User: The target is an MGMT family protein from Thermoprotei: MARRSIGAEAIEEAVYILLMLIPLGRVTTYSSLARTLGISPRTVGRILSRNRNIVVIPCHRVVMRDGRIGGYTPGGVGIKKRLLELEGVRFRGDRVDPGCVIDIAEMLGVGRRSRAPNI

The starting design is a 69-residue minibinder: QKEEEKKKALKYFEKKKKELIKKNGPDELVEGILKLFKKFLEQNFSFSIERIDLFFDRLENYAEKAKKQ

In silico complex, binder last:
């Protein structure tokens, strides 16, 4: 199967589209985007680092699974935290408040169509 | 007045959704994304008509790129 031509450009657009859904004052995680699209969190990170339209596509609204901020290519971690705070995202120490985190994969129902009851 | 803006946004969203699906056909990921976006609009998250337009422009780009296989 030719994975390169099917997925690469379309996957990149899908990452950006999912980011545009994240409302002001909320964040999502690399892992939830990765699960939604069937790619690795590292690949999500690489796609985000290539974002040239940071005003429209809010790549600063993506944090690590445990709430730590992670990298931010345009201006580093300090700028990322300041942007999130200005948008109303709350922190518990160095981590985003779990109440501000949206799990995109869970909200889209990825992997939950009709599983055994204990999952 | 805020309720009128919400109604306009939802109406515009549904119009753009119909146009997108008619032109590009069904796509499981796109349908999931559209359901989630509608849910956020109904919950009064702030999405302007301009943001909805930009969102649908990106969905169109996705649809075109998915066809290139």
């Amino acid at each position: 199967m030719a994975r390169r031509s099917i997925g690469a450009e379309a996957i990149e657009e899908a990452v950006y589209i999912l980011l545009m859904l994240i409302p002001l004052g909320r964040v999502t995680t690399y892992s939830s985007l990765a699960r939604t699209l069937g790619i690795s969190p590292r690949t999500v990170g690489r796609i985000l680092s290539r974002n040239r339209n940071i005003v429209v596509i809010p790549c600063h609204r993506v944090v690590m699974r445990d709430g730590r901020i992670g990298g931010y290519t345009p201006g580093g971690v300090g700028i990322k935290k300041r942007l999130l705070e200005l948008e109303g995202v709350r922190f518990r120490g160095d981590r985003v408040d779990p109440g501000c985190v949206i799990d995109i994969a869970e909200m889209l129902g990825v992997g939950r169509r009709s599983r055994a009851p204990n999952i | 007045q805020k309720e009128e803006e919400k109604k306009k946004a939802l109406k515009y969203f549904e119009k753009k959704k119909k146009e997108l699906i008619k032109k590009n056909g069904p796509d499981e990921l796109v349908e999931g994304i559209l359901k989630l976006f509608k849910k956020f609009l109904e919950q009064n998250f702030s999405f302007s008509i301009e943001r909805i337009d930009l969102f649908f422009d990106r969905l169109e780009n996705y649809a075109e790129k998915a066809k290139k296989q």

Where do they meet?

Expert: Binder helices 2 and 3 cover a hydrophobic patch around target Ile17, Met20, Leu21 and Met107. Binder Arg58 and Lys65 form salt bridges with target Glu13. All structures and outcomes here are computed predictions, not measurements.

User: What does L29F/F40E/L59N/A66G do?

Expert: It ranks far worse than the start, with no reliable pose. Binder Phe40 originally rests on target Leu21, Pro23 and Met107, and binder Leu59 on target Ile17. Putting charged and polar groups against those nonpolar surfaces is probably costly.

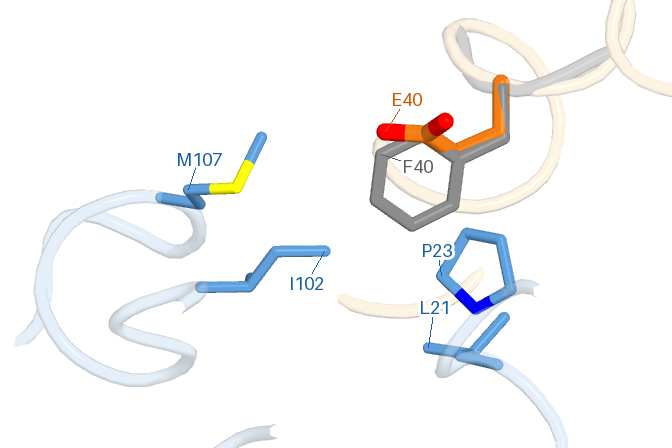
F40E, overlaid on the earlier pose near target Leu21, Pro23 and Met107, with the old side chain gray, the new orange and target residues blue. In every panel, a dashed line is a polar contact in that particular model; only those that persist from model to model count as bonds in the text.

User: And F37W/R51V/F55Y/R58H?

Expert: This mutant comes out far behind in the prediction. The aromatic replacements keep their partners, but binder position 51 loses its hydrogen bond to the target Met20 backbone. Binder His58 offers target Glu13 only a hydrogen bond in place of a salt bridge. Both losses may contribute.

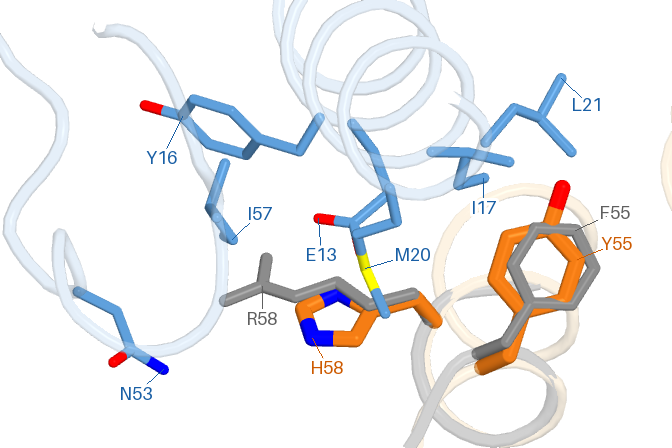
R58H and F55Y beside target Glu13, Ile17, Met20 and Leu21.

User: How about I33T/K39S/F45M/R51E?

Expert: The modelled interaction gets weaker. Binder Thr33, smaller and more polar than isoleucine, no longer reaches target Leu18, and Glu51 loses the backbone hydrogen bond. Binder Leu36 and Phe40 also leave target Leu21, suggesting looser packing.

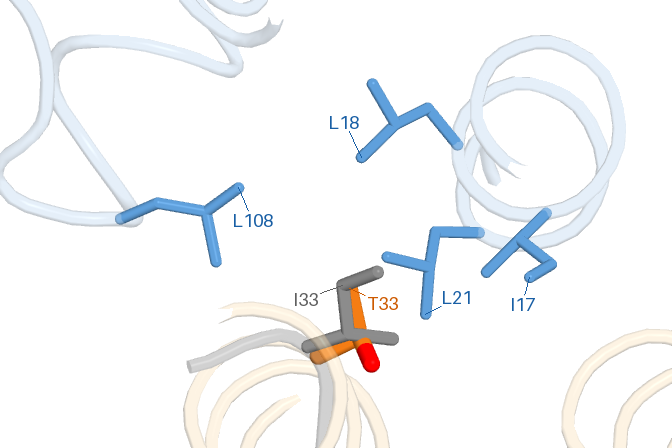
I33T near target Ile17, Leu18 and Leu21.

User: What about L41I/F47Y?

Expert: The pair is predicted to be advantageous and becomes the current lead. In the binder's loop, Phe47 only grazes the target, whereas Tyr47, with its added hydroxyl, hydrogen-bonds to the target Leu21 backbone. That is the likelier cause, since binder position 41 has no lasting contact either way, though neither substitution is tested alone.

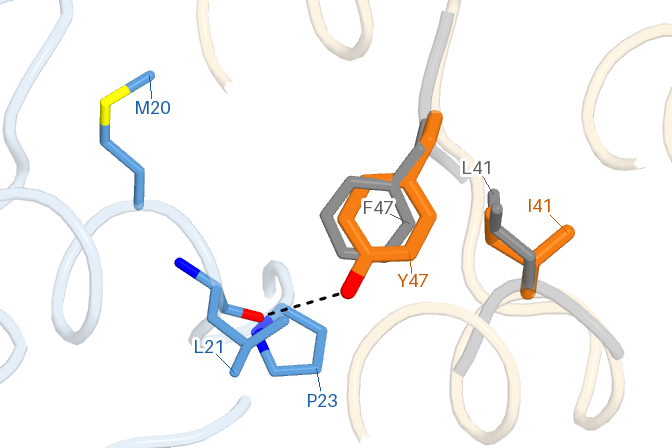
F47Y and L41I with target Met20, Leu21 and Pro23.

User: Next, K2E/F13V/K17Y?

Expert: It ranks worse than the current lead. These positions lie in binder helix 1, without stable target contacts before or after. Binder Arg58 loses its packing against target Glu13, but the contacts don't show why.

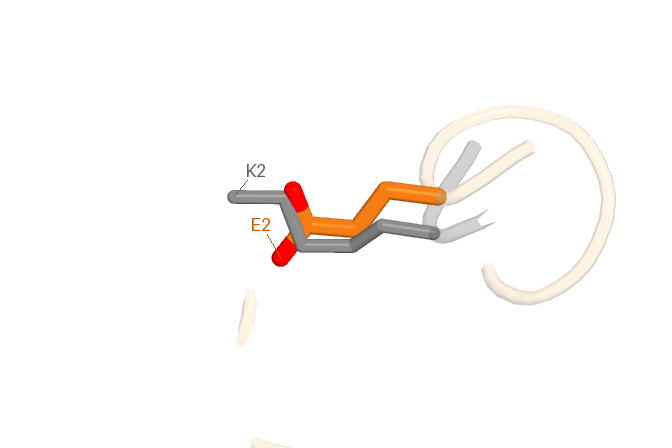
K2E, with no target residue close enough to draw.

User: And I21V/E28D/L54Q?

Expert: It is predicted to be tolerated, ranking about level, so the current lead stays. Binder positions 21 and 28 remain off the interface. Gln54, like the leucine before it, only skims target Met20, and now Val56 too, so little packing seems at stake.

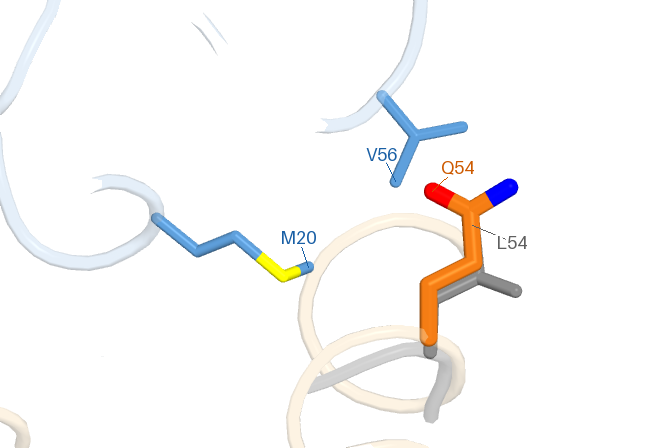
L54Q beside target Met20 and Val56.

User: What happens with E28L/L29V/F45M?

Expert: The modelled interaction gets much weaker. Binder Val29 loses leucine's light touch on target Ala14, Thr36 and Leu37, while Met45 keeps target Pro23 but drops Arg26. Binder Lys65 also loses its salt bridge to target Glu13. No single culprit stands out.

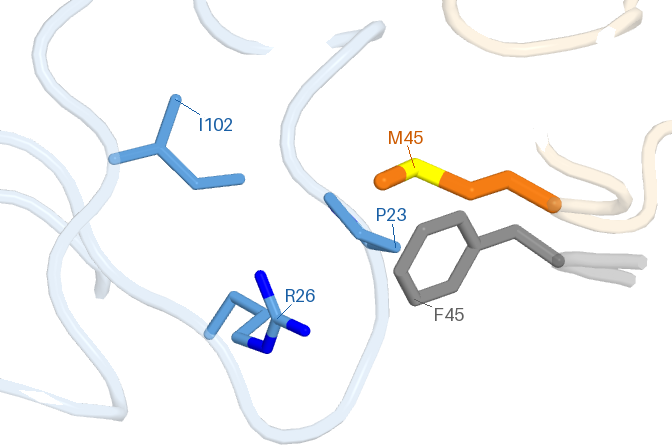
F45M near target Pro23, Arg26 and Ile102.

User: And E28R/L29Y/I33M/L54K?

Expert: This mutant is predicted to be very damaging. In binder helix 2, Tyr29 finds no steady partner, and Met33 trades target Leu18 for Ala14. Binder Phe55 also loses target Met20. Reshaping these side chains may unsettle how the helices sit on the patch.

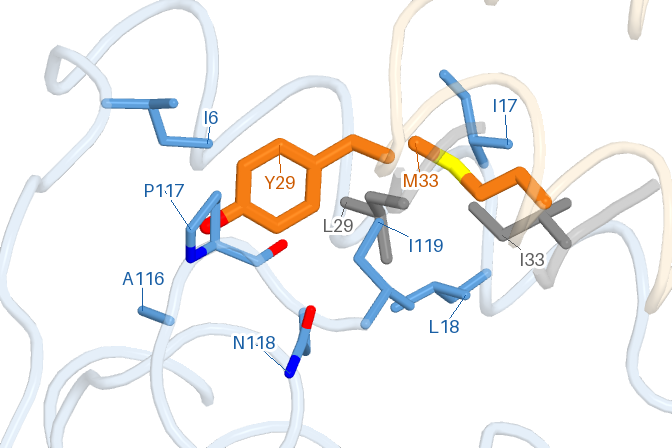
I33M and L29Y with target Ile6, Ile17 and Leu18.

User: How does K35E/Y62F fare?

Expert: It ranks far worse. Binder Phe62 keeps tyrosine's contacts with target Ala10, Glu13, Ala14 and Ile17, and position 35 has no stable contact either way. Binder Arg58 and Lys65 lose some packing around target Glu13, but this hardly explains so large a drop.

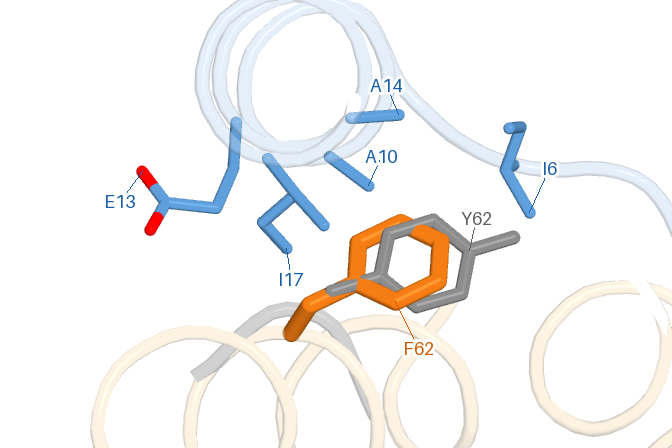
Y62F against target Ala10, Glu13, Ala14 and Ile17.

User: What of F55Y/R58Y/K65L/A66G?

Expert: It is expected to reduce affinity sharply. Binder Tyr55 gains a hydrogen bond to the target Ile17 backbone, but neutral Tyr58 and Leu65 give up the salt bridges to target Glu13. That loss probably outweighs the gain, and glycine may also destabilize helix 3.

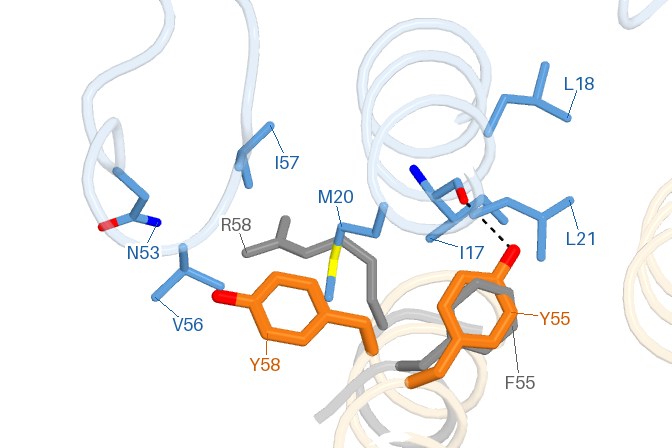
R58Y and F55Y near target Ile17, Met20, Val56 and Ile57.

User: And G32Q/F40Y/R58K?

Expert: It comes out behind in the prediction. Binder Lys58 keeps the salt bridge but loses arginine's packing on target Glu13 and Met20, so charge alone may not suffice. Binder Tyr40 loses target Ile102, and the hydrogen bond from binder Tyr47 disappears.

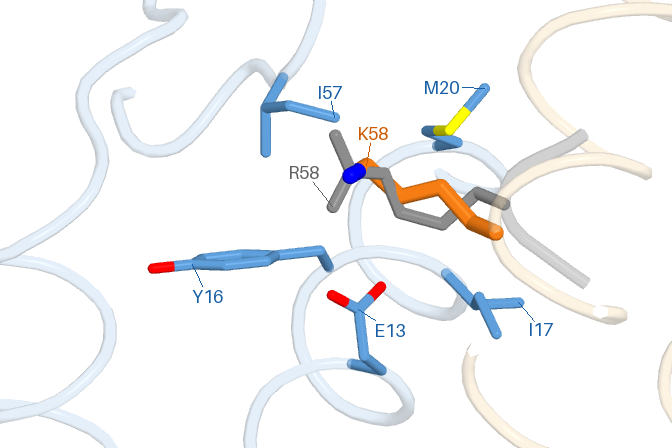
R58K beside target Glu13, Ile17 and Met20.

User: What about L54F/Y62D/A66L?

Expert: The mutant ranks far worse. Binder Asp62 puts a negative charge beside target Glu13 and loses the ring's contacts with target Ala10 and Ala14. Repulsion and lost packing plausibly outweigh the new hydrophobic contacts of binder Phe54 and Leu66.

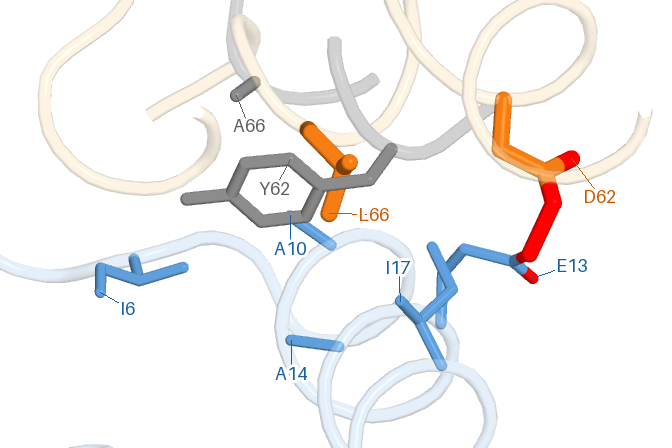
Y62D and A66L near target Ala10, Glu13 and Ala14.

User: And G32L/F40L/S46P/F55V?

Expert: This is expected to enhance affinity and becomes the current lead, retaining L41I/F47Y. Binder Leu40 and Val55 are smaller than phenylalanine and touch less, yet both still cover target Leu21. Binder Leu32 brushes target Leu108, while Pro46 has no lasting contact. Binder Ile33 gains target Ala14, and Lys35 now packs against and hydrogen-bonds to target Leu108. Less bulk may let helix 2 settle closer, but the credit cannot be divided.

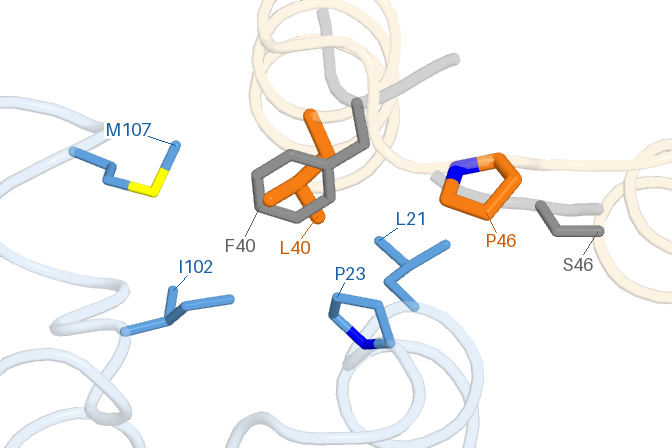
F40L and S46P with target Leu21, Pro23 and Met107.

User: How about Y47H/R58H/L59I?

Expert: The modelled interaction gets weaker. Binder Ile59 still meets target Ile17, but His47 loses the hydrogen bond to target Leu21 and His58 the salt bridge to target Glu13. Histidine, shorter and mostly neutral, seems a poor stand-in at either position.

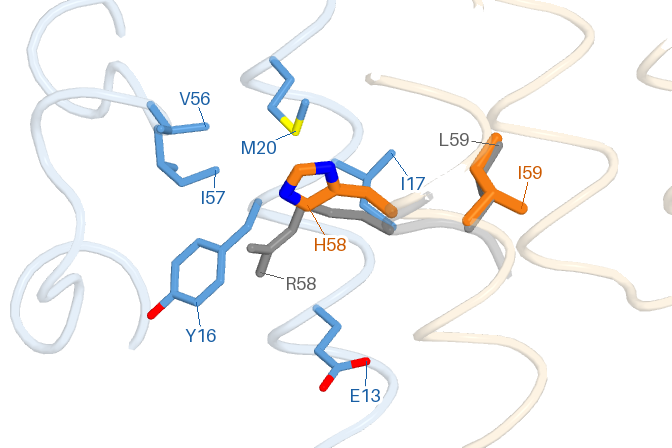
R58H and L59I near target Glu13, Ile17 and Met20.

User: And L32E/F45I/R51Y/L59F?

Expert: It falls far behind in the prediction, and no dependable pose emerges. Binder Arg51 in the current lead hydrogen-bonds to the backbone of target Met20 and Ile22, which tyrosine may not manage. Binder Glu32 would also bring charge toward hydrophobic target Leu108. Without a pose, both explanations are tentative.

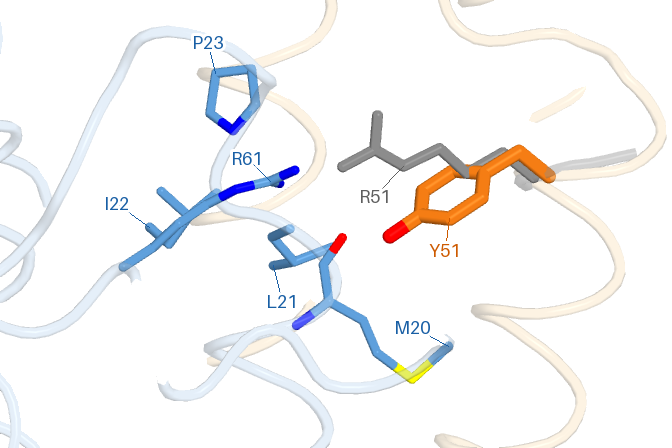
R51Y, overlaid on the earlier pose near target Met20, Ile22 and Arg61.

User: What does L29F/L32V/Q69N do?

Expert: It is predicted to be strongly damaging. Binder Phe29 keeps target Ala14, Val32 packs against target Leu108, and position 69 stays unengaged. Binder Ile33 loses target Ala14, perhaps through crowding, but the contacts leave the size of the drop unexplained.

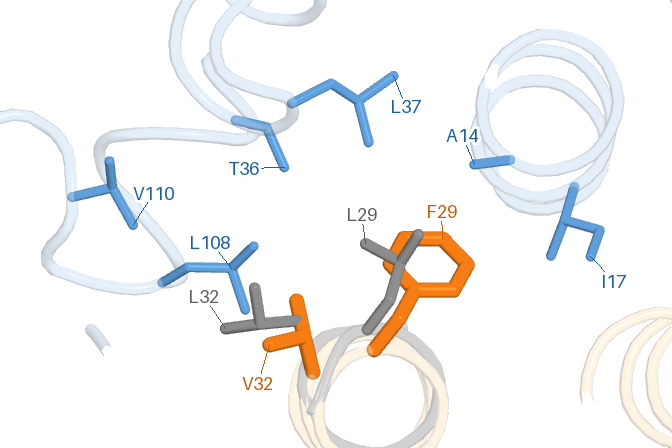
L29F and L32V near target Ala14, Leu37 and Leu108.

User: And F13V/E28D/F45A?

Expert: It ranks better and becomes the current lead. Binder Val13 and Asp28 stay off the interface, while Ala45 keeps target Pro23 but releases Arg26 and Ile102. Binder Tyr47 gains packing on target Leu21, and Arg51 a hydrogen bond to the target Val56 backbone. A smaller residue may let the loop reseat, though that is unproven. F13V also appears in a mutant that ranks worse, so its own effect is unclear.

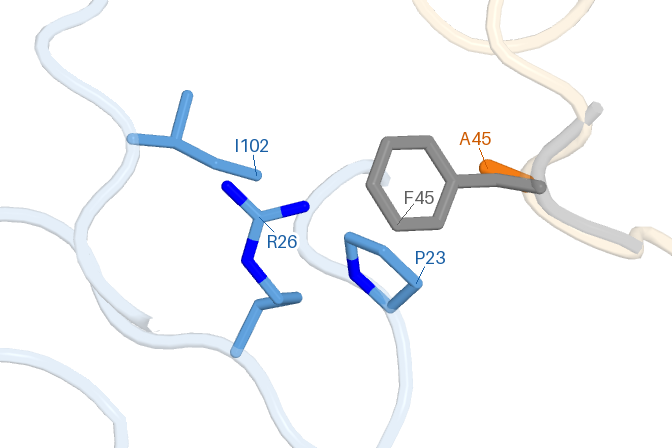
F45A near target Pro23, Arg26 and Ile102.

User: Which design is best overall?

Expert: That last mutant, which ranks far better than the start and has a confidently predicted interface. It carries F13V/E28D/G32L/F40L/L41I/F45A/S46P/F47Y/F55V.

Its sequence is: QKEEEKKKALKYVEKKKKELIKKNGPDDLVELILKLFKKLIEQNAPYSIERIDLVFDRLENYAEKAKKQ

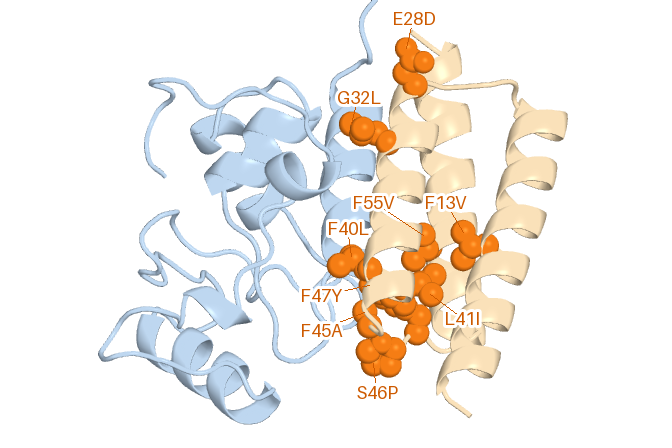
The final complex, with the target pale blue, the binder pale orange and side chains that differ from the start as orange spheres.

User: So what does this target want from a binder?

Expert: The predictions favor hydrophobic cover over target Ile17, Leu18, Met20, Leu21, Met107 and Leu108, supplied by binder Leu32, Ile33, Leu36, Phe37, Leu40, Val55 and Leu59. Moderate aliphatic side chains suffice at binder positions 40 and 55, and alanine at 45.

Around that core, they favor binder Tyr47 and Arg51 hydrogen-bonding to the target backbone, and Arg58 and Lys65 pairing with target Glu13, with Tyr62 packed alongside.

They disfavor acidic residues facing target Glu13 or the hydrophobic patch, polar replacements in the core, and replacing binder Leu29, Arg51 or Arg58. Because the substitutions all come in groups, these preferences are inferred from patterns across mutants.